Student: The target is a bacterial surface antigen domain-containing protein: MQFQFLRPTTALCILLGGICQPAQALELRWLQYSPVRYFTDKDWDMMKETARQLLNSGKDGDSATWENPESGNQGSLRALSTIEKGGTTCREAEITNQAKKRSGTSRFIFCRQADGTWKISR

The starting nanobody is: EVQLVESGGGLVQAGGSLRLSCAASGFAFRFHKMGWYRQAPGKQRVVVASISQRGSTNYPDSVKGRFTISRDNAKNTVYLQMNSLKPEDTAVYYCAKEGLFLSDIDHWGQGTQVTVSS

Predicted starting complex, target first:
């Protein structure tokens, strides 16, 4: 069995209008059910580079796109908001990907790390 | 919890071979690029092999032709076959997990020592 049970770390988490899910569970669902499951290595590289450029240099409201003519896959990213707290920059971005006649949109919060990279927080 | 557990290190004479293993758990292994890095005393940790989700490999010139990275997605394991070892290959070797999206390396193993004697 590849996946261990992801522990719901907040067994008593109470959310209005929803089920509380750990960040790892949301990431795994995105991997399993979004178009990225069909991405080639080049698709992944193009999406990551597009996201780095947008998150590093884009303003809230900016969009960036990528397209891989070899695979026919494509995506877009839109910076939604930026929060500065305690020296940490976090940005919410909306990500839309298309592969194999499938399209999906997800939102993530990326927080800048001390080494200048970005890590998914939510 | 993400865990990366290296094994297979040890002492070997120059010209010899070792095979390192990294058992991975706590994440969707098949969707992540994996790598081997090494750190010699007093130096920075540097990449010696990487393998993509689909099995594409990359090596720096210093080890190309001598080292081979591979992965077994059914066993959640990544390997490093090291041949024609040189004293310069002496280092602690770390298994590394690339983050899903923007993080380069977001988890490291504890490391395994490789010592190549002349």
């Amino acid at each position: 069995m590849q996946f261990q049970f992801l522990r719901p770390t907040t067994a008593l988490c109470i959310l209005l209008g929803g089920i509380c899910q750990p960040a790892q569970a949301l990431e795994l669902r995105w991997l399993q059910y979004s178009p990225v499951r069909y991405f080639t290595d080049k698709d992944w590289d193009m999406m990551k580079e597009t996201a780095r450029q947008l998150l590093n240099s884009g303003k809230d409201g900016d969009s960036a796109t990528w397209e891989n003519p070899e695979s026919g896959n494509q995506g877009s990213l839109r910076a939604l908001s930026t929060i500065e707290k305690g020296g940490t920059t976090c940005r919410e971005a909306e990500i839309t990907n298309q592969a194999k006649k499938r399209s999906g949109t997800s939102r993530f919060i990326f927080c800048r790390q001390a080494d200048g990279t970005w890590k998914i927080s939510r | 919890e993400v865990q990366l557990v290296e094994s297979g290190g040890g002492l070997v004479q120059a010209g010899g071979s070792l095979r390192l293993s990294c058992a991975a758990s706590g994440f969707a292994f098949r969707f992540h690029k994996m790598g081997w890095y090494r750190q010699a005393p007093g130096k920075q940790r540097v990449v010696v092999a990487s393998i993509s989700q689909r099995g594409s490999t990359n090596y720096p010139d210093s080890v190309k032709g001598r080292f081979t990275i591979s992965r077994d997605n059914a066993k959640n394991t990544v390997y490093l076959q090291m041949n024609s070892l040189k004293p310069e290959d002496t280092a602690v070797y770390y298994c590394a997990k690339e983050g899903l999206f923007l993080s380069d390396i977001d988890h490291w193993g504890q490391g395994t020592q490789v010592t190549v004697s002349s």

Tutor: All structures and binding effects here are computed predictions, not experimental measurements.

Student: Numbering each chain sequentially, does mutating binder Phe29 to Ser, Arg30 to Gln and Phe101 to Ser improve predicted binding?

Tutor: No, predicted binding declines, and no reliable pose emerges. Phe101, in CDR3, had nestled among the target's Trp30, Met47, Ala51, Ile95, Phe110 and Ile120, a hydrophobic pocket that serine probably cannot fill. In CDR1, Phe29 had no lasting contact and Arg30 sat near the target's similarly charged Arg37, though either mutation could contribute.

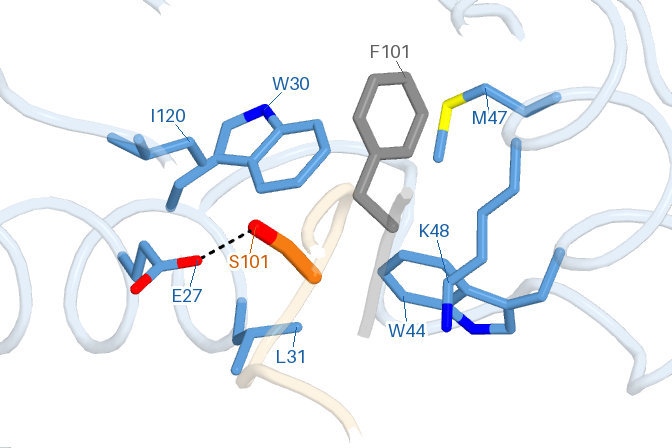
Phe101 to Ser, with the old side chain gray, the new one orange, and target residues including Trp30, Met47 and Ile120 blue. Only one of the repeated predictions is pictured each time, with dashes for its possible hydrogen bonds; some don't hold up in repeat predictions, and the text doesn't count them.

Student: My colleague expects weaker binding from Phe29 to Ser, Gln53 to Met and Glu98 to Asp. Is that so?

Tutor: Yes, it is predicted to be weaker, and its placement is uncertain. Glu98 in CDR3 formed a salt bridge with target Lys48, which the shorter aspartate may struggle to reach. Gln53 in CDR2 only grazed target Asp41 and Trp44.

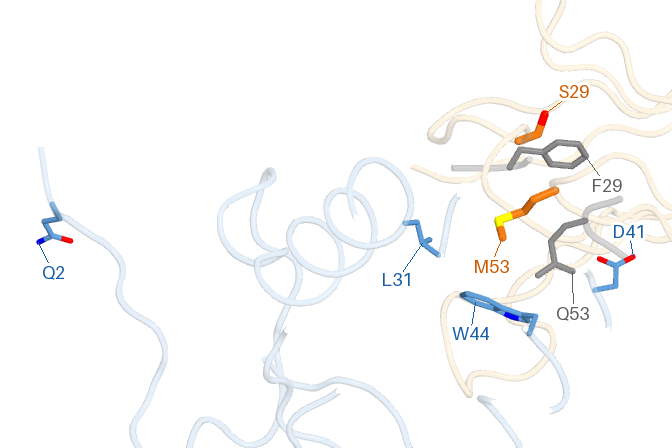
Gln53 to Met and Phe29 to Ser, with target Gln2, Leu31, Asp41 and Trp44.

Student: Tell me if Arg54 to Met with Glu98 to Ala compromises modelled binding.

Tutor: Yes, severely, and the model finds no convincing pose. Arg54 in CDR2 hydrogen-bonded to the backbone of target Phe39. Methionine's side chain cannot replace that bond, and alanine cannot pair with target Lys48, so two polar anchors probably go together.

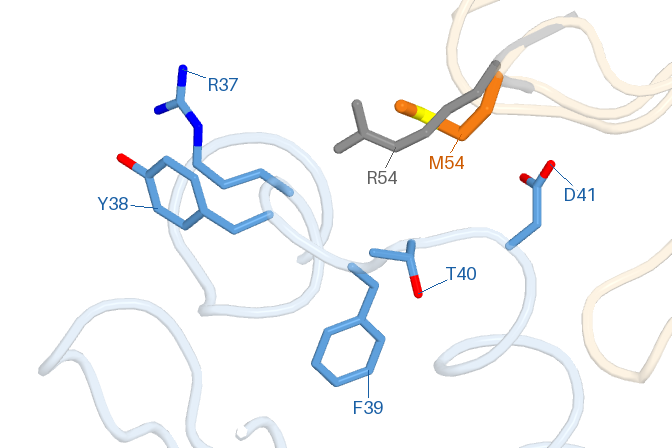
Arg54 to Met, overlaid on the reference pose beside target Arg37 through Asp41.

Student: Do Leu100 to Val, Leu102 to Val and Asp104 to Tyr improve predicted binding?

Tutor: Yes, predicted binding improves, making this the reference. Within CDR3, Val100 keeps target Trp30 and Leu31 but gives up Glu27 and Trp44. Leu102 lay against target Ala51, Arg52, Leu55 and Trp118, whereas Val102 just brushes Lys48 and Trp118. Tyr104 rests on target Thr117, which aspartate hardly reached. These mostly thinner contacts don't explain the gain.

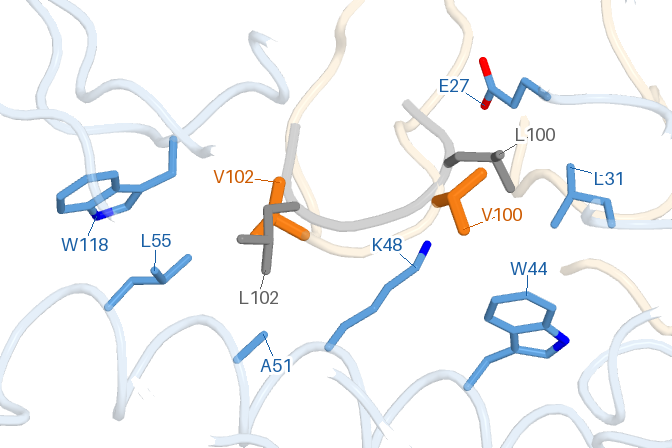
Leu100 to Val and Leu102 to Val, with target residues including Leu31, Trp44 and Trp118.

Student: Is changing Tyr104 to Asp again expected to bind more poorly than the reference?

Tutor: No, it is predicted to bind more strongly and becomes the reference, keeping both valines. Asp104 still touches target Thr117, and now meets Arg52 and hydrogen-bonds to the Trp118 backbone. An acid plausibly suits that positive neighbour. This suggests the earlier gain came from the valine pair.

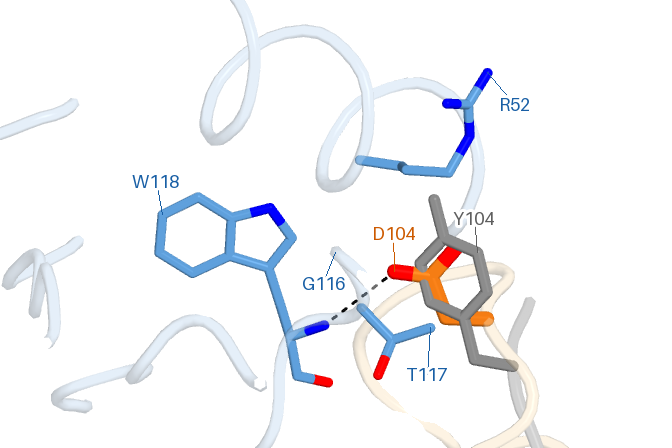
Tyr104 to Asp, with target Arg52, Gly116, Thr117 and Trp118.

Student: Do Phe101 to Tyr and Val102 to Ile compromise predicted binding?

Tutor: They don't; they strengthen it in the model, and both join the reference. Tyr101 keeps target Ile95 and Phe108 and gains Met47, while leaving Glu27, Trp30, Phe110 and Ile120. Ile102 keeps target Arg52 and Trp118 and trades Ala51 for Phe110. The pair may share this hydrophobic surface better, but neither can be credited alone.

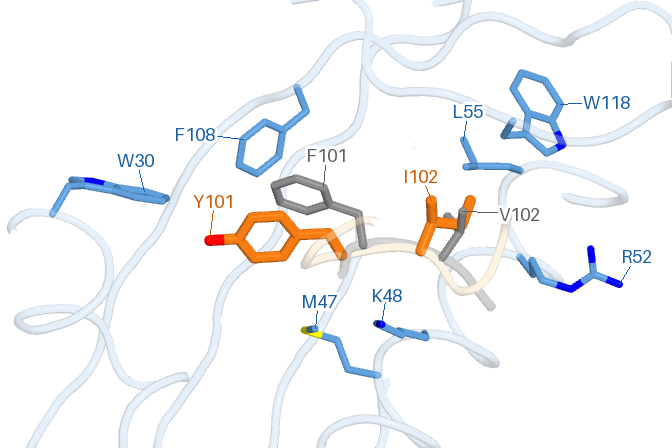
Phe101 to Tyr and Val102 to Ile, with target residues including Met47, Arg52, Phe108 and Trp118.

Student: Is predicted binding better with Arg54 to Gln and Glu98 to Trp?

Tutor: No, it falls sharply in the prediction, with no dependable pose. In the reference, Arg54 hydrogen-bonds to the backbone of target Arg37 and Phe39 and holds Asp41. Glutamine is shorter and neutral, while tryptophan puts uncharged bulk where the salt bridge to target Lys48 was.

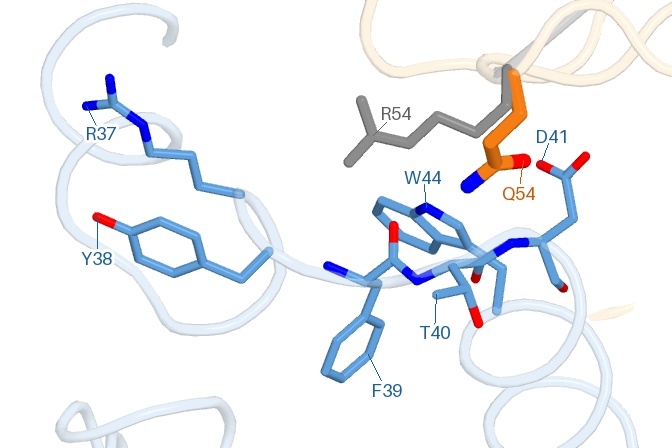
Arg54 to Gln, overlaid on the reference pose with target Arg37 through Asp41 and Trp44.

Student: My colleague expects Arg54 to Val with Ile102 to Gln to bind more poorly. Does it?

Tutor: Yes, predicted binding is much poorer. Val54 touches target Asp41 but loses arginine's hydrogen bonds. Gln102 only skims target Phe110 and Trp118, aromatics that probably prefer isoleucine to a polar amide. A new bond from binder Ser56 to target Asp41 apparently cannot compensate.

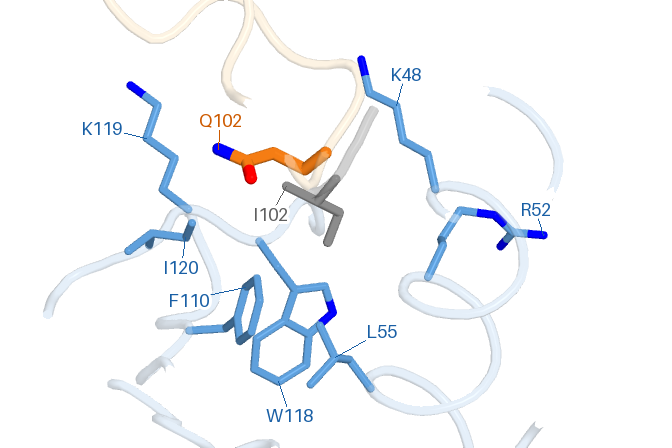
Ile102 to Gln, with target residues including Arg52, Phe110 and Trp118.

Student: Tell me if Phe31 to Met compromises modelled binding.

Tutor: Yes, modelled binding suffers greatly, and the binder cannot be placed reliably. Phe31 in CDR1 lay among target Leu28, Leu31, Gln32, Val36, Arg37 and Trp44. Methionine is hydrophobic too, so what it lacks may be the flat, rigid ring.

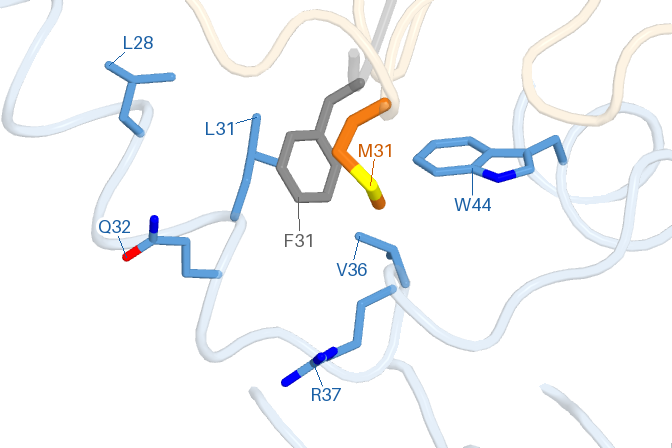
Phe31 to Met, with target residues including Leu28, Leu31, Val36 and Trp44.

Student: Do Tyr101 to Ile and Asp104 to Glu improve on the reference?

Tutor: No, predicted binding declines. Ile101 keeps target Ile95 and Phe108 and exchanges Met47 for Trp30, Phe110 and Ile120, so it hardly lacks contact. Glu104 retains the bond to target Trp118 but loses the salt bridge that Asp104 makes with Arg52 in the reference. That loss or the missing ring could be responsible.

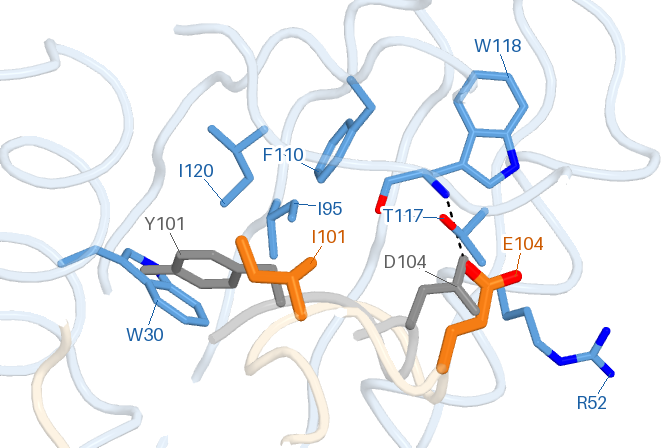
Tyr101 to Ile and Asp104 to Glu, with target residues including Trp30, Arg52, Ile95 and Trp118.

Student: Is it true that Val100 to Gln with Tyr101 to Lys is predicted to bind more poorly?

Tutor: Yes, far more poorly, and the predicted pose is unreliable. Val100 covered target Leu31 and Trp44, and Tyr101 met Met47, Ile95 and Phe108. Burying an amide and a charge against such nonpolar surfaces is probably costly.

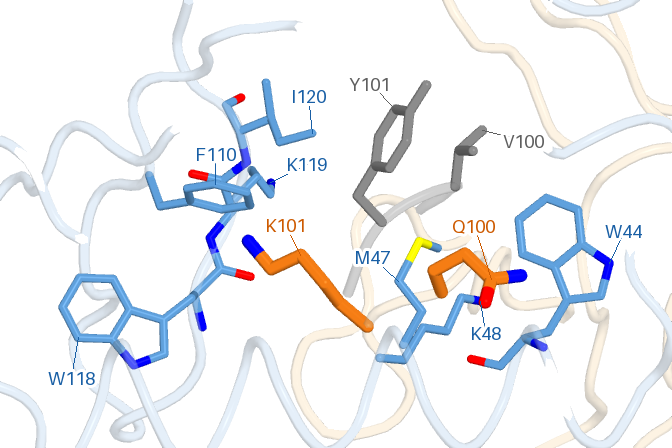
Tyr101 to Lys and Val100 to Gln, overlaid on the reference pose with target residues including Trp44, Met47 and Phe110.

Student: Does Arg54 to Tyr compromise predicted binding?

Tutor: Yes, the predicted loss is large. Tyr54 hydrogen-bonds to target Trp44 and the Phe39 backbone and lies along Thr40 and Asp41, but the bond to Arg37 goes. The binder also shifts, and its Phe31 leaves target Val36 and Trp44. The new local contacts seem to come at the expense of the wider fit.

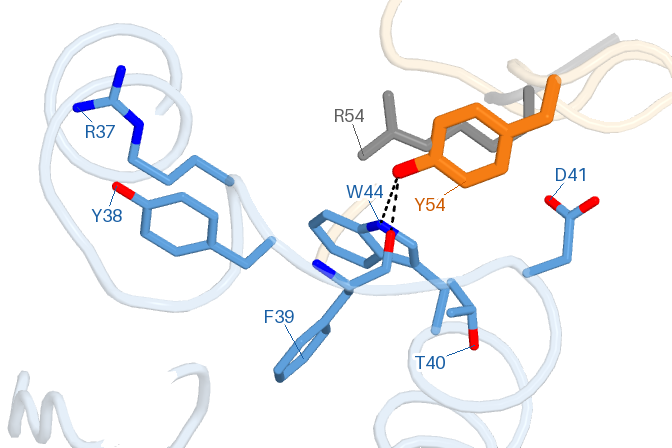
Arg54 to Tyr, with target Arg37 through Asp41 and Trp44.

Student: Does modelled binding improve with Glu98 to Tyr, Val100 to Met and Asp106 to Trp?

Tutor: No, it drops steeply in the model, leaving no trustworthy pose. Glu98 paired with target Lys48, and Asp106 in CDR3 lay against target Lys119, with a backbone hydrogen bond. Both lysines lose an acidic neighbour, and methionine may crowd target Leu31 and Trp44.

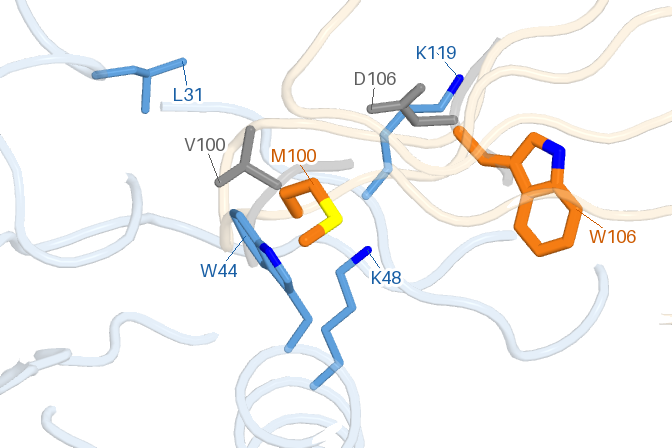
Val100 to Met and Asp106 to Trp, overlaid on the reference pose with target Leu31, Trp44, Lys48 and Lys119.

Student: My colleague expects Phe31 to His to weaken binding. Do the predictions agree?

Tutor: No, predicted binding is comparable, and the reference keeps Phe31. Of phenylalanine's partners, His31 retains only target Leu31, but binder His32 gains a hydrogen bond to target Glu27, and binder Lys33 a salt bridge to target Asp45. These may compensate, and histidine, unlike methionine, preserves a flat ring.

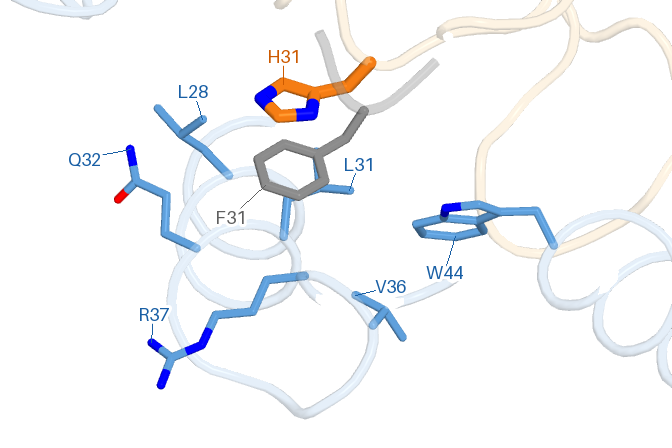
Phe31 to His, with target residues including Leu28, Leu31, Arg37 and Trp44.

Student: Tell me if Val100 to Pro with Ile102 to Phe compromises predicted binding.

Tutor: Yes, predicted binding is badly compromised, with no clear pose. Proline may distort CDR3 where valine met target Leu31 and Trp44, and phenylalanine may be too bulky for isoleucine's place beside target Arg52, Phe110 and Trp118.

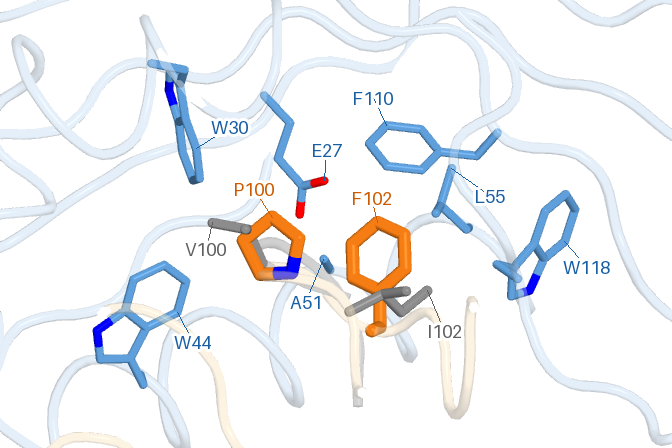
Ile102 to Phe and Val100 to Pro, with target residues including Trp30, Trp44, Phe110 and Trp118.

Student: Do Arg54 to Gly and Ile102 to Val improve on the reference?

Tutor: No, predicted binding declines. Gly54 keeps its backbone bond to target Asp41 but has no side chain to reach Arg37 and Phe39. Val102 holds target Phe110 and Trp118 but loses Arg52. Either loss could matter.

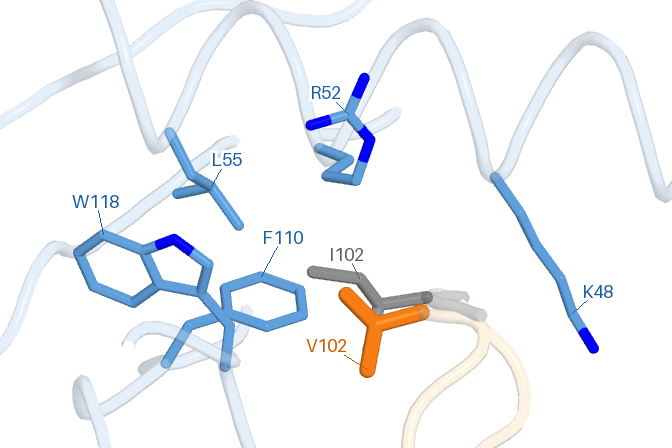
Ile102 to Val, with target residues including Arg52, Phe110 and Trp118.

Student: Which design is best overall?

Tutor: The one carrying Leu100 to Val, Phe101 to Tyr and Leu102 to Ile. It is predicted to bind far better than the start, with moderate confidence in its interface: EVQLVESGGGLVQAGGSLRLSCAASGFAFRFHKMGWYRQAPGKQRVVVASISQRGSTNYPDSVKGRFTISRDNAKNTVYLQMNSLKPEDTAVYYCAKEGVYISDIDHWGQGTQVTVSS

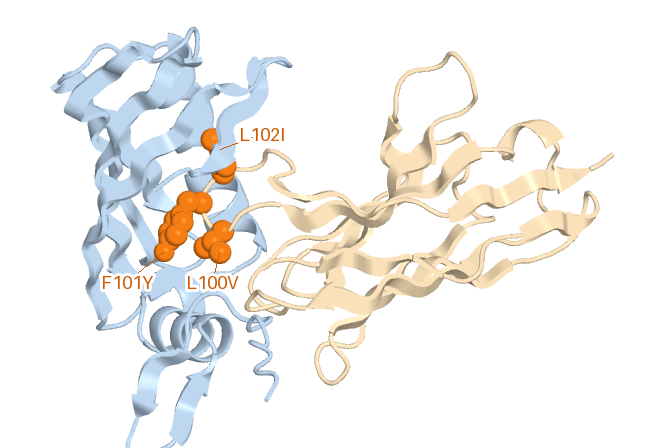
The whole complex, with the target pale blue, the binder pale orange, and side chains that differ from the start as orange spheres.

Student: What does this target want from a binder?

Tutor: The predictions favor a closely fitted hydrophobic CDR3: small Val100 on target Leu31 and Trp44, aromatic Tyr101 against Met47, Ile95 and Phe108, and branched Ile102 on Phe110 and Trp118. They favor acids on either side, with Glu98 facing target Lys48 and Asp104 facing target Arg52, although Glu98 is never changed alone. Elsewhere in the binder, they favor Arg54 to bond with the target's backbone and a flat ring at position 31.

They argue against replacing Arg54 or Glu98, putting methionine at 31, or placing serine, glutamine or lysine in the hydrophobic stretch from 100 to 102. Proline or extra bulk at 100 and extra bulk at 102 also look unfavorable, though the evidence for that whole stretch comes from combined mutations.